A nanobody against an HK97 gp10 family phage protein

A glutamate with another acidic residue right beside it marks the helical side of this site on an HK97 gp10 family phage protein from Bacillota. Hydrophobic residues continue along the helical surface, and an N-terminal strand runs nearby. All structures and outcomes here are model predictions, and experiments might show different effects on binding.

The target sequence is: MSRLQIVVQSEIDKIKNQLPDRAIRVSNVLRDSVFHVMAGGGVSAPYEPPGVRTGYYRNSFVPSAESSGNNHISRVSSDCFYGDYLEGGTSKMEPRPHCERIAEDALLQAISIYSEPYI

The starting nanobody is: QVQLQESGGGLVQAGGSLRLSCTTSGLTYRLRVGSWFRQAPGEEREFVGAISSRRTKTDYADSVKGRFTISRDNAKNTFYLQMNSLKTEDTAVYYCAAYVMEDETDFTLKQYWGQGTQVTVSS

Numbering is sequential along each chain, with no antibody scheme, and mutations are always in the binder. That glutamate is the target's E104, initially met by binder R32 in CDR1 and S53, R54 and R55 in CDR2. In CDR3, F107, L109 and Q111 pair their backbones with target V7 and Q9. Each variant is compared with the template, the best design up to that point.

With R55->F/F107->L, predicted binding is far weaker. The variant cannot be placed reliably, so only the old contacts are informative. R55 forms a salt bridge with target E104, which phenylalanine cannot do, and F107 lies against target E87 and C99, where leucine would offer less surface. Either loss could matter.

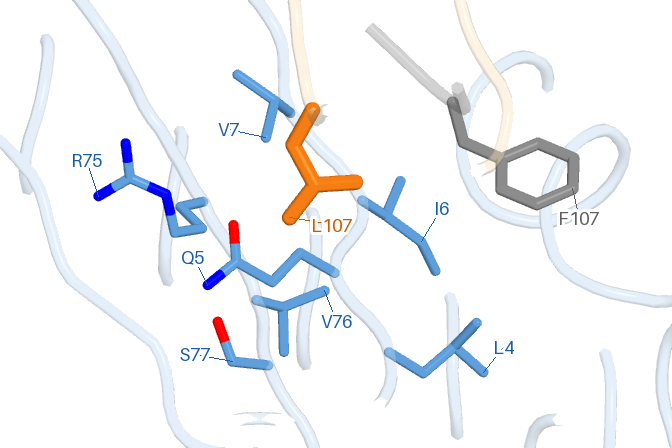
F107->L laid onto the template's pose near target L4, Q5, I6 and V7, with the old side chain gray, the new one orange and target residues blue. Only one of the repeated predictions is pictured each time, with dashes for its possible hydrogen bonds; a bond that most other predictions lack is treated as absent in the text.

S35->L/R54->E/Y99->R/L109->T is strongly disfavored by the calculation, again with no dependable placement. Glutamate at 54 would face the target's acidic E100 and E104, and arginine at 99 would bring charge to where tyrosine covers target V8, L107 and I111. Both look costly, though neither is tested alone.

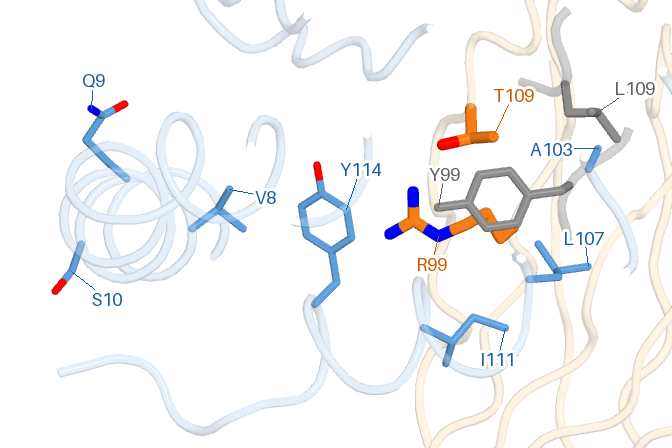
Y99->R/L109->T with target V8, Q9, S10, A103, L107 and I111.

S53->V/T108->I is superior by the score and becomes the template. Position 53 gives up its hydrogen bond to target E104, I108 rests on target V7 as the threonine did, and binder L109 picks up target L107. Isoleucine suits a strand and a nonpolar neighbor, which may explain the gain, but the two mutations cannot be separated.

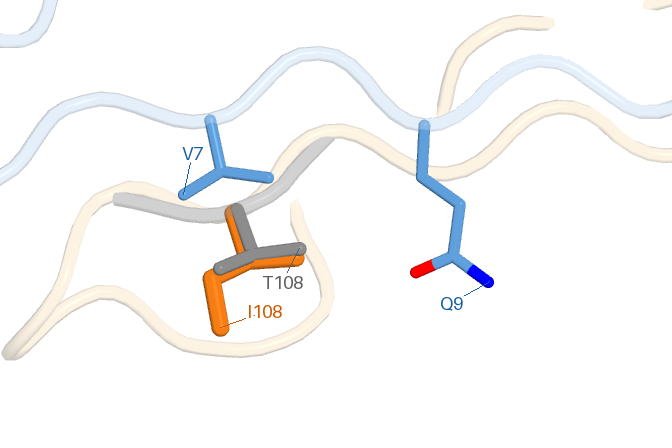
T108->I with target V7 and Q9.

R54->P gives higher predicted affinity and is carried forward. The arginine's salt bridges to target E100 and E104 go, as does the one from binder R32 to target E104, and proline only grazes that glutamate. In return, binder R55 gains a backbone hydrogen bond to target E104 and V33 reaches target I111. Proline may hold CDR2 in a shape worth more than the lost charge pairs.

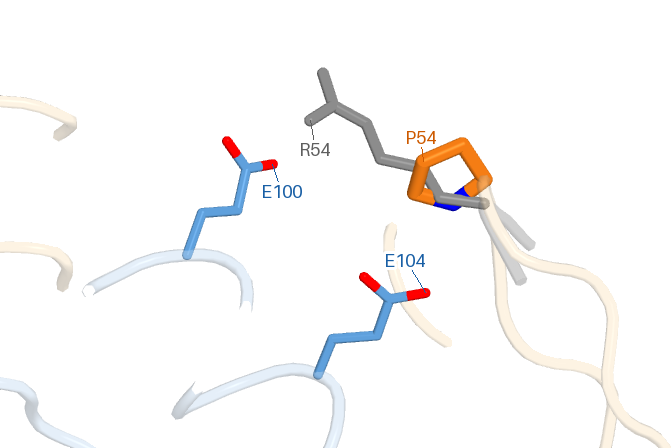
R54->P with target E100 and E104.

P54->R/D103->S/L109->Y/Q111->A is expected to be a weaker binder. Arginine recovers a salt bridge to target E100, and Y109 spreads over target I6, A103 and L107. However, A111 loses the glutamine's contact with target S10 and its hydrogen bond to the E11 backbone, and binder E44 parts from target K14. Position 103 stays out of contact. Undoing the proline and shortening 111 are both plausible costs.

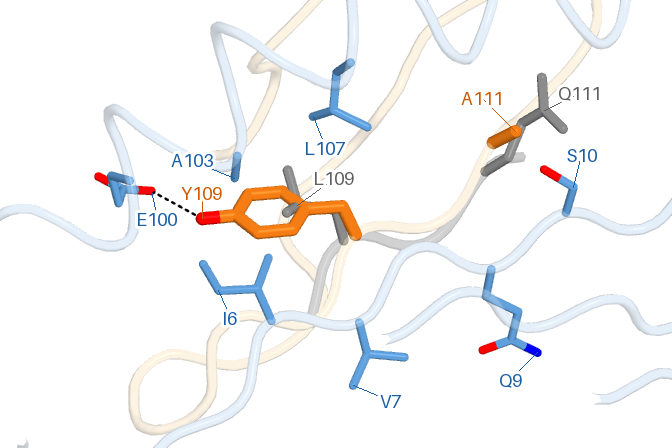
L109->Y/Q111->A with target I6, V7, Q9, S10, A103 and L107.

Predicted binding is weaker with K57->S. Both side chains merely brush target L108, but binder R55 loses its backbone hydrogen bond and close packing with target E104. The lysine may help indirectly, by supporting the arrangement of CDR2.

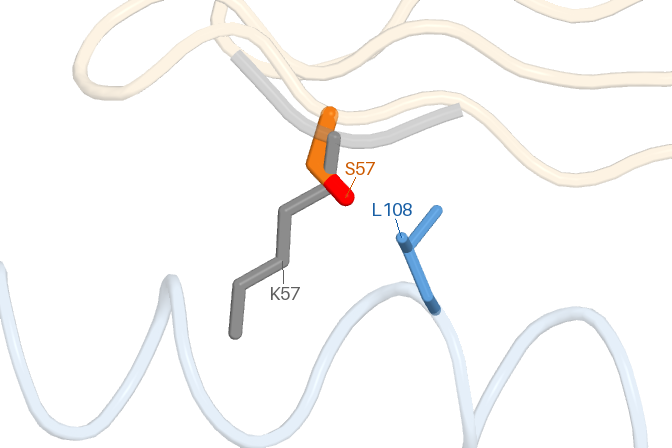
K57->S with target L108.

A50->S is inferior by the score. This CDR2 position sits at the fringe of target L108 and I111 either way, and binder V33 and K57 actually gain contact with L108. The contacts do not explain the drop, although a hydroxyl may be unwelcome beside such nonpolar residues.

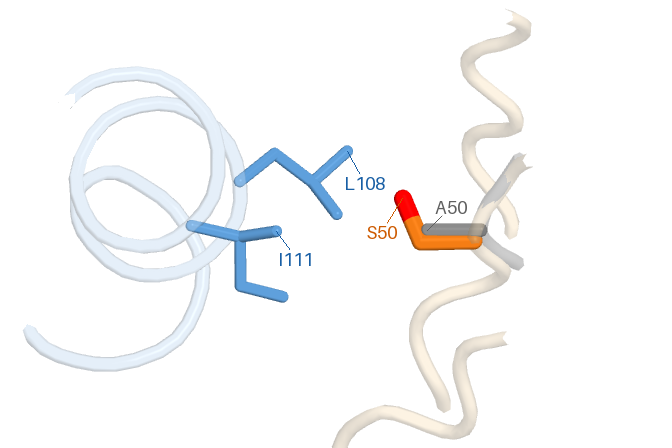
A50->S with target L108 and I111.

For R55->G/Y99->L/F107->S/L109->Q, predicted affinity is far lower and the binder's position is uncertain. The template's salt bridge from R55 to target E104 becomes impossible, two aromatic rings disappear, and a polar amide replaces the leucine against target A103. Too much is removed to single out a cause.

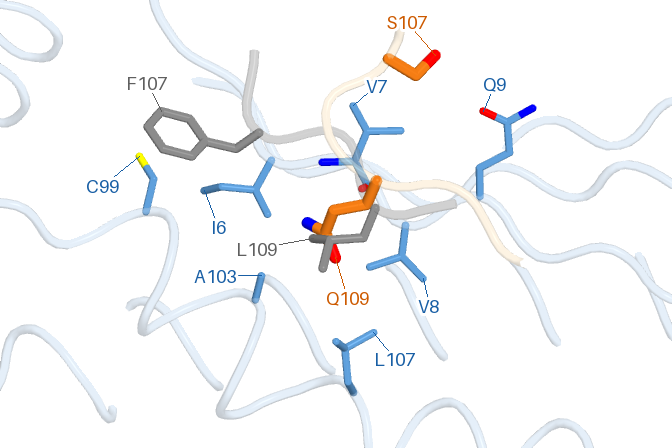
F107->S/L109->Q laid onto the template's pose, with target I6, V7, Q9, C99, A103 and L107.

The calculation disfavors R30->Y/V53->I/P54->T/D106->E. The mutated positions keep the same relationship to the target: 30 is out of reach, 53 and 54 skim E104, and 106 lies on Q5. Binder R32 regains its salt bridge to target E104, but R55 loses its backbone bond there and V33 leaves target I111. This largely reverses the shifts that came with proline, suggesting that its removal contributes.

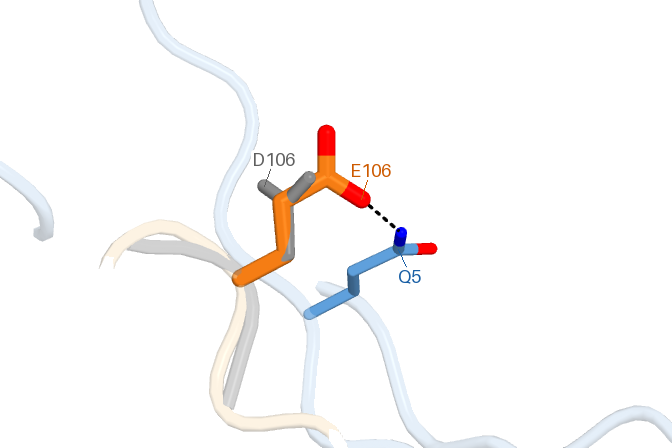
D106->E with target Q5.

L31->I/S52->T/I108->V/Q111->A is expected to be a much weaker binder, and no reliable complex emerges. Three mutations are conservative, though valine offers target V7 less surface. The fourth removes the glutamine side chain that reaches target S10 and E11. That is the most obvious chemical loss, but its share is unknown.

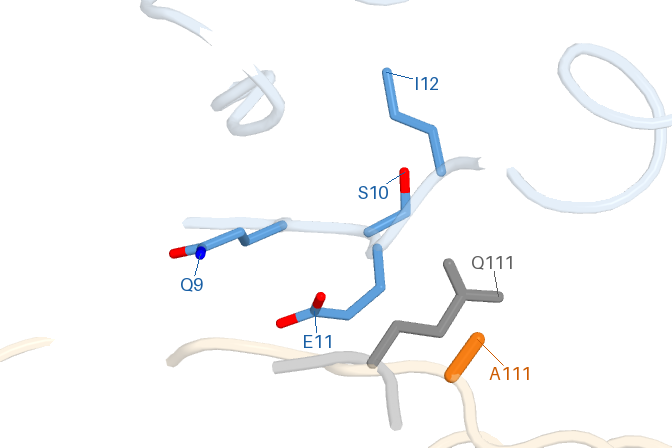
Q111->A with target Q9, S10, E11 and I12.

S35->L/P54->A/L109->I/Q111->I is far inferior by the score, and its placement is also unresolved. Leucine adds bulk where S35 just meets target I111, the CDR2 proline goes, and two beta-branched residues enter the stretch paired with target V7 and Q9. Crowding is possible, and isoleucine cannot supply a side-chain hydrogen bond to target E11.

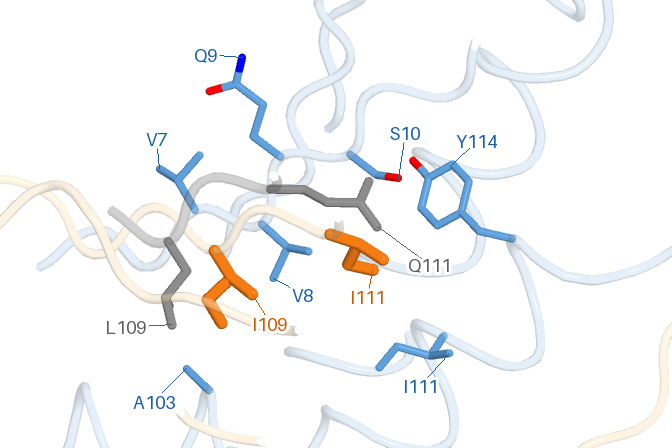
L109->I/Q111->I with target V7, V8, Q9, S10, A103 and I111.

R55->G/E102->I/L109->Y/Q111->P lowers predicted affinity. G55 leaves the target, position 102 remains away from it, and Y109 keeps the leucine's contacts. Proline has no backbone NH, and at 111 the pairing with target Q9 is lost, along with the S10 and E11 contacts. Binder Y99 also lets go of target V8 and S10. Both the strand pairing and the hold on the helix appear to suffer.

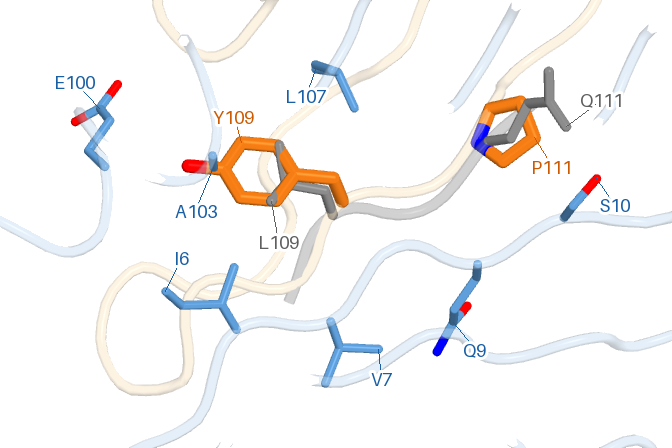
L109->Y/Q111->P with target I6, V7, Q9, S10, A103 and L107.

With R55->L, predicted binding is much weaker. Leucine makes no lasting contact, whereas arginine lies against target R101 and E104 and holds the glutamate through both a salt bridge and a backbone hydrogen bond. This single mutation shows that R55 matters, and suggests that its hold on the glutamate outweighs any repulsion from the target's arginine.

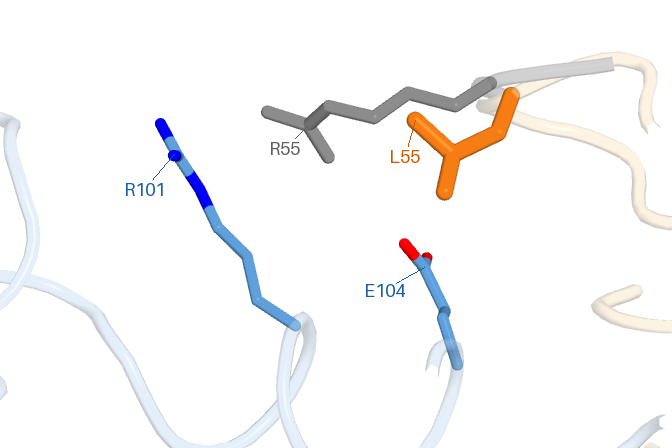
R55->L with target R101 and E104.

V53->L/F107->L is heavily disfavored by the calculation and yields no trustworthy arrangement. V53 is peripheral, while the F107 ring lies against target I6, E87 and C99. Both variants with leucine at 107 fare badly, which points to a need for the broad ring, although each carries a second mutation.

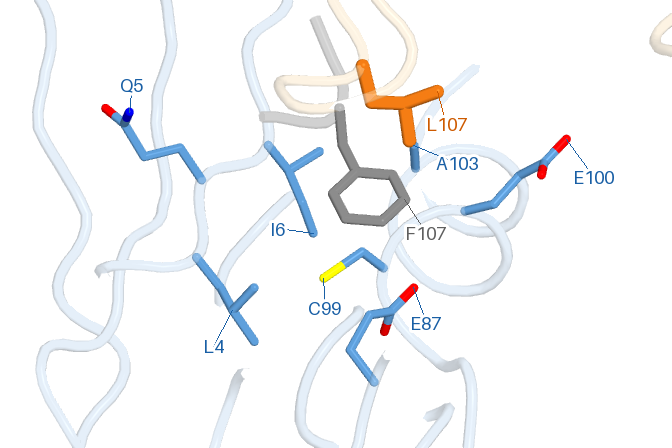
F107->L with target L4, Q5, I6, E87, C99 and A103.

Predicted affinity is much lower for R32->I/R55->G. I32 touches target E100, E104 and L107 but cannot keep the salt bridge to E100, and G55 falls out of contact. Binder R30 steps in at target E100 and S52 bonds to target E104, while the contacts from V33 to target I111, E44 to target K14 and D106 to target Q5 vanish. The substitutes apparently cannot replace two arginines on this acidic surface.

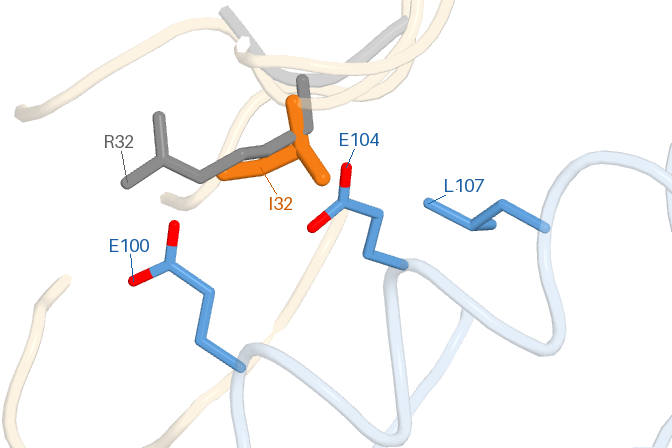
R32->I with target E100, E104 and L107.

L109->F is expected to be a stronger binder and becomes the template. The backbone bonds to target V7 and Q9 persist, and the side chain now covers target E100 and L107 as well as A103. Binder F107 gains target L4, while D106 leaves target Q5. The ring probably fills the space between strand and helix better than leucine. Tyrosine here has appeared only alongside other mutations, which may have masked any similar benefit.

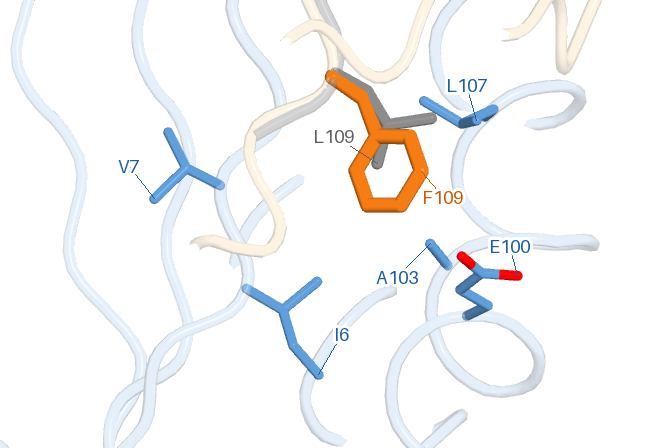
L109->F with target I6, V7, E100, A103 and L107.

S52->T/T56->G/M101->R/E104->P is favored by the calculation, and all four mutations are kept. T52 retains contact with target L108 and adds a hydrogen bond to target E104, which G56 just approaches. The binder's new R101 makes a salt bridge to target E100 that methionine could not. Binder R55 moves off the target's R101 and gains target D105. The binder's P104 makes no contact, but removes a negative charge. Better charge matching is a reasonable inference, without credit to any one mutation.

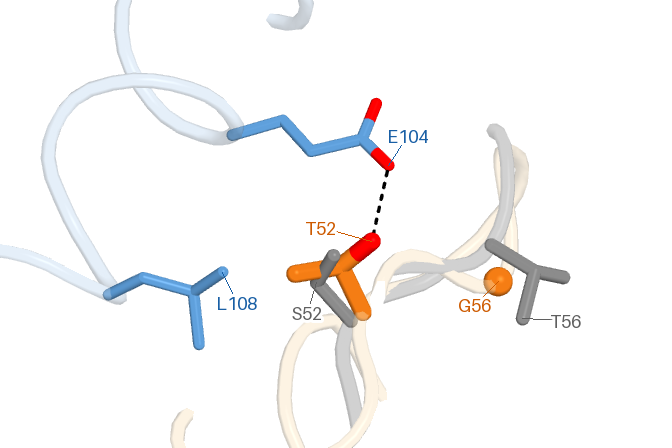
S52->T/T56->G with target E104 and L108.

R32->N/Y99->L/F107->H/F109->Y is far inferior by the score. N32 loses the salt bridge to target E100, and L99 keeps target L107 and I111 but gives up V8 and the hydrogen bond to S10. H107 no longer reaches target E87 or E100, and Y109 also loses E100. Binder Q111 drops its bond to target E11. The backbone pairing at 107 and 109 survives, so it seems insufficient without the side-chain contacts around it.

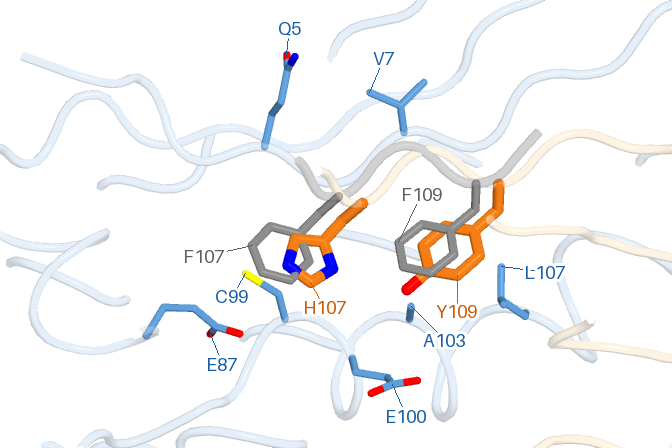
F107->H/F109->Y with target V7, E87, C99, E100, A103 and L107.

The best design carries S52->T/S53->V/R54->P/T56->G/M101->R/E104->P/T108->I/L109->F. Its predicted binding is far stronger than that of the starting nanobody, and its interface is modelled with confidence.

Its sequence is: QVQLQESGGGLVQAGGSLRLSCTTSGLTYRLRVGSWFRQAPGEEREFVGAITVPRGKTDYADSVKGRFTISRDNAKNTFYLQMNSLKTEDTAVYYCAAYVREDPTDFIFKQYWGQGTQVTVSS

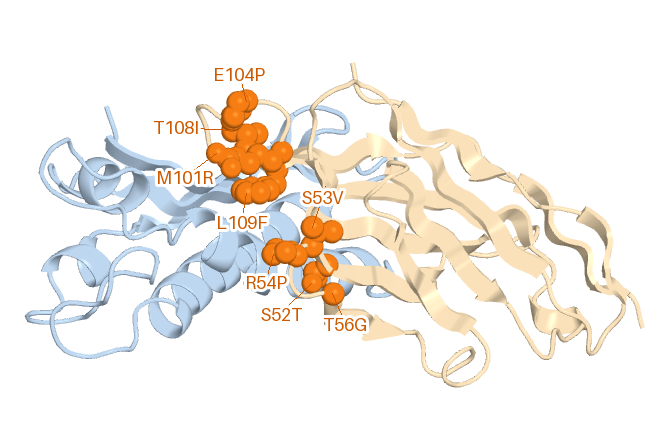
The whole final complex, with the target pale blue, the binder pale orange and side chains that differ from the start as orange spheres.

The predictions favor a binder whose CDR3 pairs with the target's strand at V7 and Q9 and lays large side chains against the neighboring helices. That means phenylalanine at 109, supported by a single mutation, and, on evidence from combined mutations, phenylalanine at 107, tyrosine at 99, isoleucine at 108 and a glutamine at 111 that reaches target S10 and E11.

On the acidic surface, they favor arginine at 55 for target E104 and D105, arginines at 32 and 101 for target E100, and threonine at 52 between target E104 and L108. More positive charge does not always help, since proline is preferred to arginine at 54. The changes to avoid are replacing R55 and putting serine at 50 or 57, and probably also shrinking the CDR3 aromatic residues or giving up Q111.